The target was a PPC domain-containing protein.

Target sequence: MVTGMFSLGRTYLFRVPEGEELLTYIKNFCKKEGIETAIINGIGTLKNPKIGYFLEEKKEYKVIPLKGSYELISLIGNVSLKDGEPFVHAHVSLGNEEGIVFGGHLVEGEVFVAEIFLQELKGEKIERKPTKYGLALWEELKL

Starting minibinder sequence: MTLAEIATKVLSGPDSLLSEEGARNQVKSAAEESKETGESLQAVIEESMTTLQRKRFRAELAAQ

Predicted complex (target, then binder):
Amino acid sequence: MVTGMFSLGRTYLFRVPEGEELLTYIKNFCKKEGIETAIINGIGTLKNPKIGYFLEEKKEYKVIPLKGSYELISLIGNVSLKDGEPFVHAHVSLGNEEGIVFGGHLVEGEVFVAEIFLQELKGEKIERKPTKYGLALWEELKL
Amino acid sequence: MTLAEIATKVLSGPDSLLSEEGARNQVKSAAEESKETGESLQAVIEESMTTLQRKRFRAELAAQ
């Protein structure tokens, strides 16, 4: 199923200041710039991140707090609309001081450093809608 | 609004991938855990929230 077709819009490379909450910062950046749809990736270091694992049978997230400082080895995600506002959906790989990697849906994380690539996508809005899965998902492109 | 209803609203808001149904399921699971462990329902719910969601949740509770 095709959710949308886009051309490339504006391209950003930016550093998120220490102390910010990563997802909130990216959302606010999108609101300020008028970005409704984008792809993102990033690297850095997060403090006390929380990751989620979706429990399909229960249709809910198991939230896993990770105390301490973690290498943000990868952030891969996108921006689309939910309830008319930019929503940042990201999955992460987080390395501890021993090099052990934890991964999941990023719930939140305090930035020590984060370097983000954001590619705006220009086209029809993608809005997340509630589904039978307990998640707000994209729908098929209407012609 | 009840504590559970406010939590559902917060957990299904624009900063969450959950739908209202998913948020309601998460609150139901928190209620079961609260009964089993003896922790307050509010404490169990807040463990799954972001810092921003907890702030909104506590503000809504205080406004009741």

All structures and effects on binding described here came from computation, not from experiment.

The first mutant changed binder Ser19 to Ile. This loop serine lay against target Pro130, Gly134 and Leu135, hydrogen bonding to the Gly134 backbone through both its main chain and its hydroxyl. The mutation was predicted to be damaging. Isoleucine kept the packing and the main-chain bond, but the missing hydroxyl bond probably mattered. Binder Ser12 and Pro14 also lost their target contacts, and the starting sequence remained the working design.

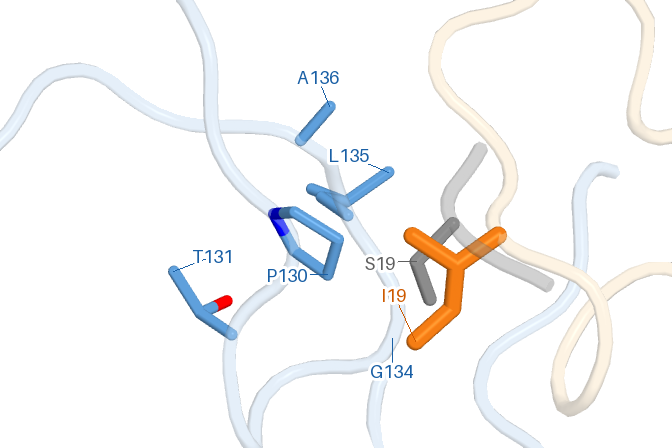
Ser19 to Ile near target Pro130, Gly134 and Leu135, with the old side chain in gray, the new one in orange and target residues in blue. Each close-up shows one of several predicted models, with close polar atoms joined by dashes; the description keeps to bonds found in a majority of the models.

Ser29 to Leu, in the binder's second helix, replaced a hydrogen-bond partner of target Glu60. The predicted effect was strongly negative. The mutant could not be placed on the target with confidence, perhaps because a bulky hydrocarbon suited the neighboring carboxylate poorly.

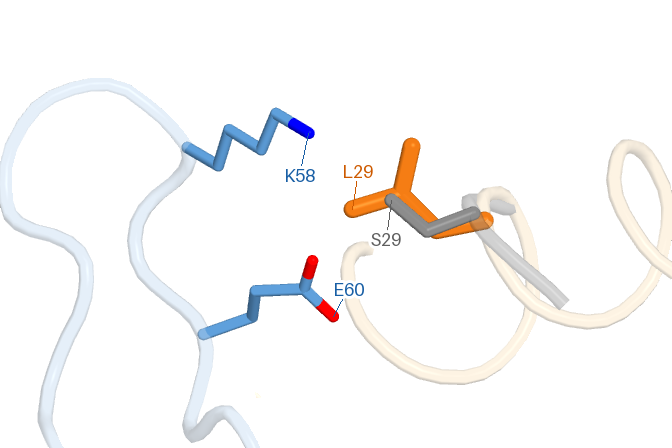
Ser29 to Leu, with target Lys58 and Glu60.

In the same helix, Gln26 hydrogen bonded to the backbone of target Tyr61. Changing Gln26 to Val was predicted to be damaging. Valine contacted target Glu60 instead, while binder Glu47 and Ser48 let go of target Lys50 and Val63. A polar side chain seemed necessary to engage the edge of the Tyr61 strand.

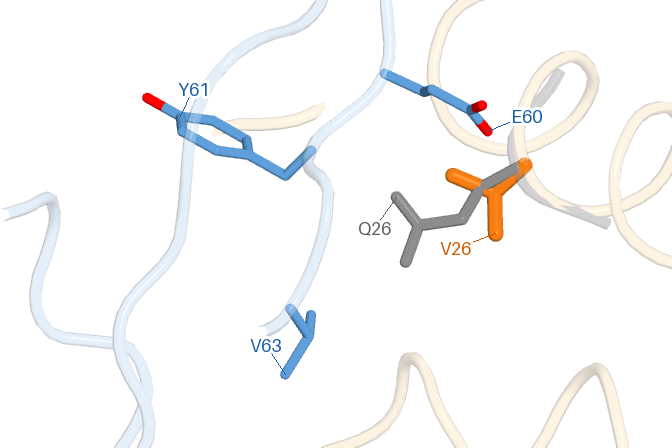
Gln26 to Val, with target Glu60, Tyr61 and Val63.

Ser19 to Leu returned to the serine that bonded twice to target Gly134. Its predicted effect was negative. Like isoleucine, leucine preserved the packing and main-chain bond while losing the hydroxyl bond and disturbing the contacts of binder Ser12 and Pro14. Two differently shaped hydrophobic residues giving the same result pointed to the hydroxyl, or to serine's small size.

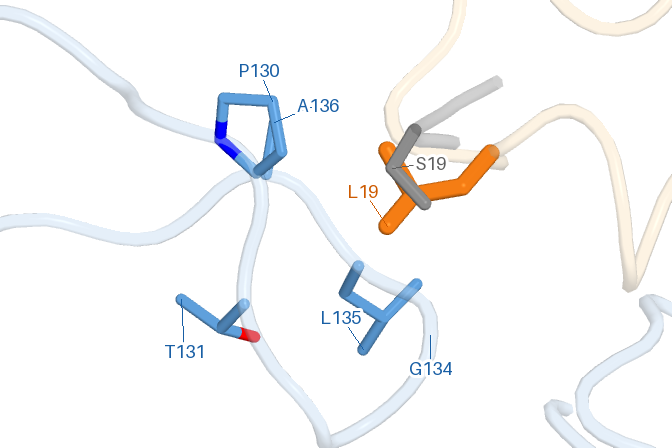
Ser19 to Leu, with target Pro130, Gly134 and Leu135.

Ser12 to Arg altered a residue in the first helix that made a backbone hydrogen bond with target Lys82. This mutation was predicted to be damaging. Arginine kept that bond and formed a salt bridge with target Asp83, but it also brought positive charge close to Lys82. Repulsion, along with lost contacts at binder Pro14 and Glu47, may have outweighed the new pairing.

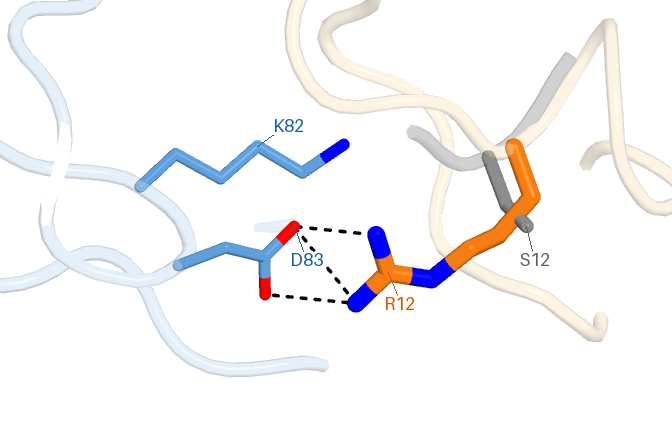
Ser12 to Arg, with target Lys82 and Asp83.

The adjacent loop glycine also made a backbone bond with target Lys82. For Gly13 to Asp, the predicted effect was strongly negative, and no reliable binding arrangement emerged. Glycine can adopt backbone angles that strain other residues, and the loop may have depended on that freedom.

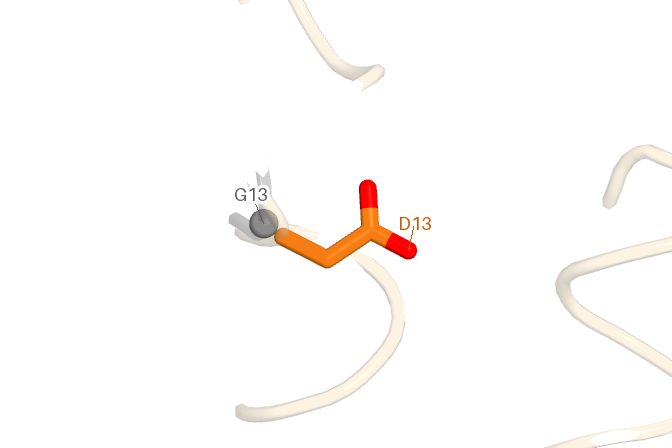
Gly13 to Asp, with no target residue near enough to be drawn.

Gly22 to Tyr put a large ring at a second-helix position that only grazed target Lys59, Glu60 and Gly134. It was predicted to be severely damaging. The modelled complex became uncertain, suggesting that the helix passed too close to the target to leave room for a ring.

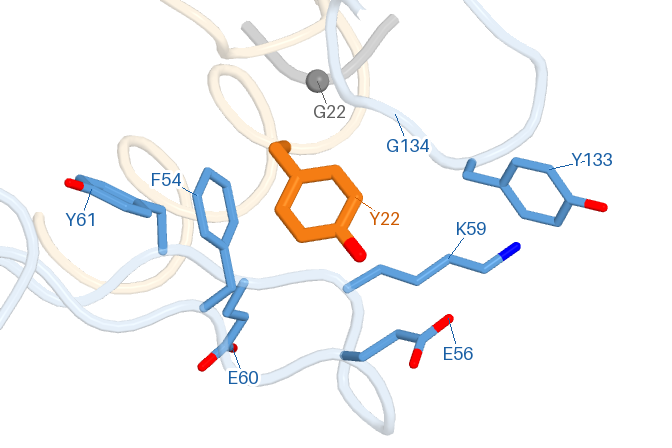
Gly22 to Tyr, with target residues including Phe54, Lys59, Glu60, Tyr61 and Gly134.

Binder Glu21, one position earlier, formed a salt bridge with target Lys59. The predicted effect of Glu21 to Tyr was negative. Tyrosine rested against target Lys132 instead, and that packing apparently did not make up for the lost charge pair.

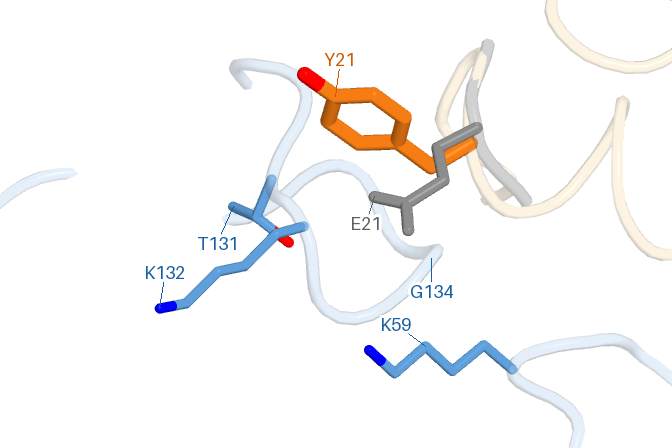
Binder Glu21 to Tyr, with target Lys59, Thr131, Lys132 and Gly134.

Gly13 to Asn placed a neutral side chain on the glycine whose backbone met target Lys82. It was predicted to be damaging, though less so than aspartate. The bond at this position survived, but binder Pro14 left target Glu85 and binder Leu18 lost its own bond to Lys82. Even an uncharged side chain appeared to unsettle the loop.

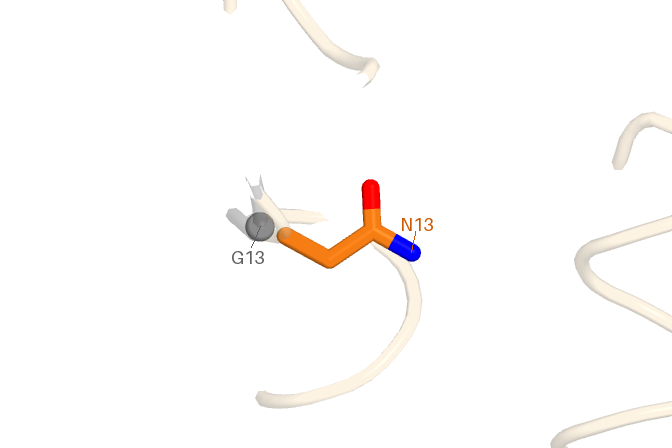
Gly13 to Asn, with no target residue within drawing range.

Leu17 to Asp changed a loop residue nestled among target Tyr61, Phe87, His89, His105, Arg128 and Leu135, with its backbone bonded to that of target Ala136. The mutation was predicted to be advantageous and entered the working design. Aspartate kept the backbone bond, packed only against Tyr61 and Phe87, and added a hydrogen bond to Tyr61. Farther away, binder Thr51 gained contact with target Glu21. A pocket lined with histidines and an arginine plausibly preferred a carboxylate to a hydrocarbon, although no salt bridge appeared.

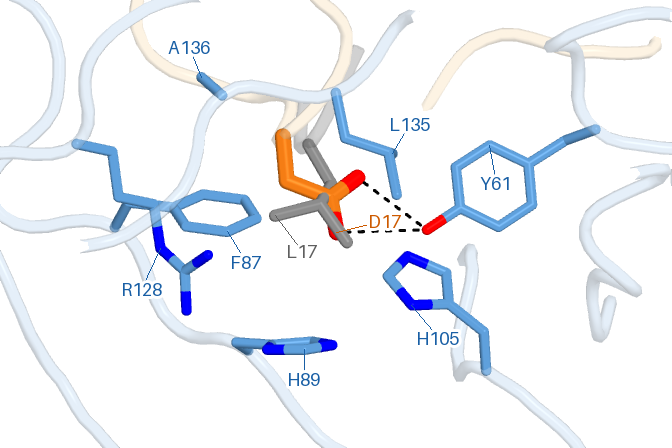
Leu17 to Asp, with target Tyr61, Phe87, His89, His105, Arg128, Leu135 and Ala136.

On this new background, Ser48 to Met lengthened a third-helix side chain that touched target Val63. The predicted effect was positive, so methionine was kept alongside Asp17. It packed against the same valine, and binder Gln26 now also leaned on target Tyr61. A flexible nonpolar chain probably complemented valine better than a hydroxyl did.

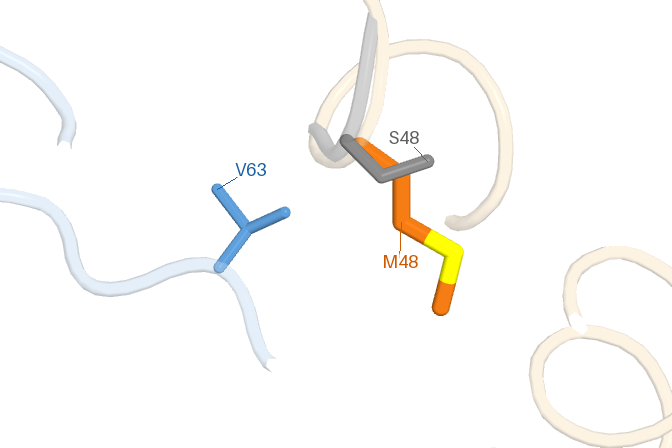
Ser48 to Met, with target Val63.

Gln26 to Asn shortened the amide that now both packed against target Tyr61 and bonded to its backbone. This was predicted to be tolerated, with no clear gain, and glutamine stayed. Asparagine shifted its packing to target Glu60 but kept the Tyr61 bond. Set beside the valine mutant, this suggested that the hydrogen bond mattered more than side-chain length.

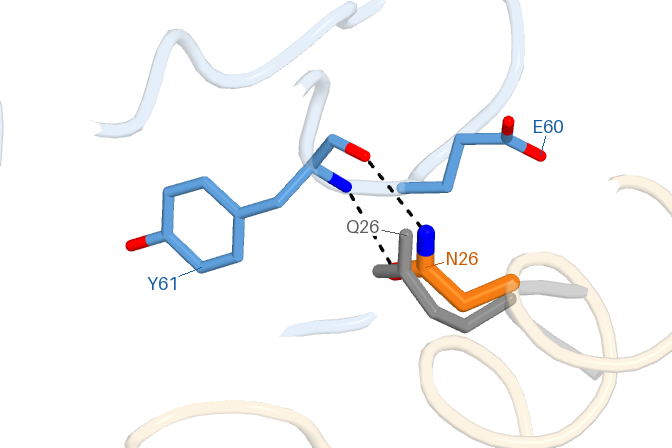
Gln26 to Asn, with target Glu60 and Tyr61.

In the working design's fourth helix, Arg56 paired with target Glu85 while lying near the like charge of target Lys27. Arg56 to Lys had essentially no predicted effect and was not retained. Lysine lost the salt bridge and remained near Lys27, implying that the bridge contributed little.

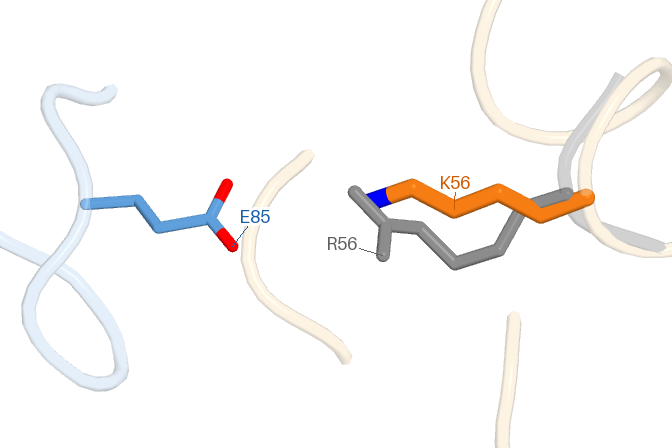
Binder Arg56 to Lys, with target Glu85.

Thr51 to Asn, in the same helix, replaced a residue that touched target Glu21 and held target Glu108 through backbone and side-chain hydrogen bonds. The mutation was predicted to be tolerated, leaving the working design unchanged. Asparagine traded the side-chain bond to Glu108 for one to target Thr24 and kept the other contacts, apparently an even exchange.

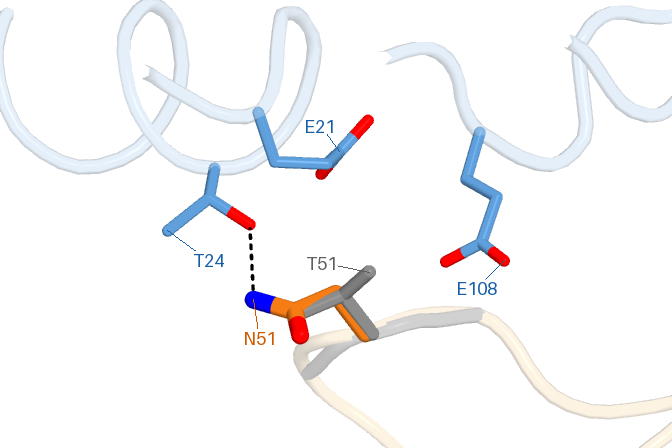
Thr51 to Asn, with target Glu21, Thr24 and Glu108.

Nearby, binder Arg54 formed a salt bridge with target Glu108 despite sitting close to target Lys50. Arg54 to His was predicted to be damaging. Histidine, shorter and mostly uncharged, made no lasting contact with the target. The bridge was probably worth more than any relief from repulsion.

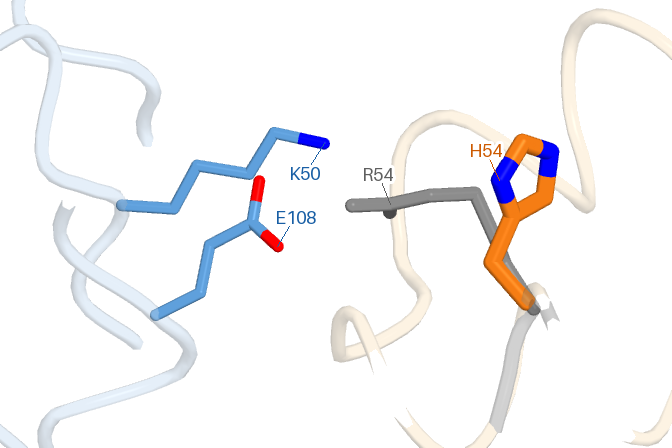
Binder Arg54 to His, with target Lys50 and Glu108.

Thr50 to Ser removed a methyl group from the binder loop residue resting on target Val107. It was predicted to be advantageous and joined Asp17 and Met48 in the working design. Serine touched the same valine, so the contacts did not explain the gain.

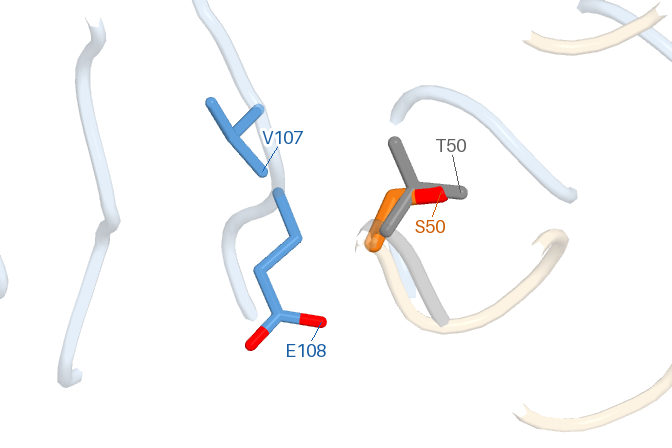
Binder Thr50 to Ser, with target Val107 and Glu108.

Gly13 to Glu introduced a longer acidic side chain at the glycine bonded to target Lys82. The predicted effect was strongly negative. The backbone bond persisted, but contacts shifted far from the mutation: binder Ser50 moved from target Val107 to Glu108, and binder Thr51 left target Glu21. All three replacements were consistent with a loop that needed glycine. The greater cost of the two acids may have reflected the proximity of target Asp83.

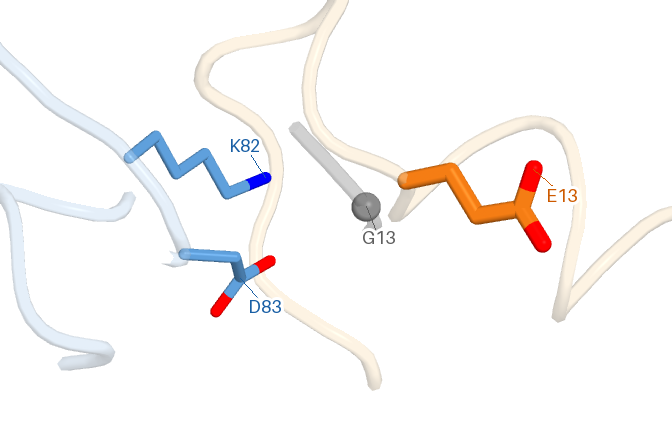
Gly13 to Glu, with target Lys82 and Asp83.

The best design overall combined Leu17 to Asp, Ser48 to Met and Thr50 to Ser. Its interface was modelled with confidence, and its predicted binding was far better than that of the starting design.

Final sequence: MTLAEIATKVLSGPDSDLSEEGARNQVKSAAEESKETGESLQAVIEEMMSTLQRKRFRAELAAQ

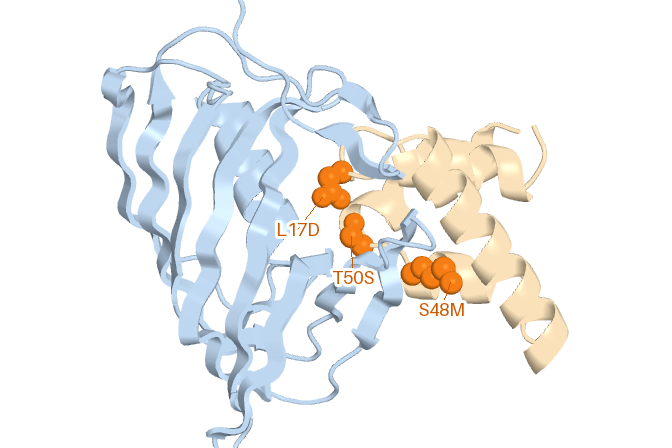
The whole final complex, with the target in pale blue, the binder in pale orange and side chains that differ from the start as orange spheres.

The predictions favored a binder whose loop after the first helix made backbone hydrogen bonds with target Lys82, Gly134 and Ala136. That loop did best with glycine at 13, aspartate at 17 in the pocket by target Tyr61 and Phe87, and serine at 19 to bond with Gly134. The second helix called for an acid at 21 facing target Lys59, very little bulk at 22, an amide at 26 for the target Tyr61 backbone and a small hydroxyl at 29 for target Glu60.

Farther along the binder, the predictions preferred methionine at 48, although its contact with target Val63 was not evident in the final model, and serine at 50 against target Val107. Arginine at 54 suited target Glu108, while position 51 accepted threonine or asparagine and position 56 either arginine or lysine. The changes to avoid were side chains at 13, especially acidic ones, a large ring at 22, arginine at 12 beside target Lys82, histidine at 54, and hydrophobic or aromatic replacements for the polar residues at 19, 21, 26 and 29.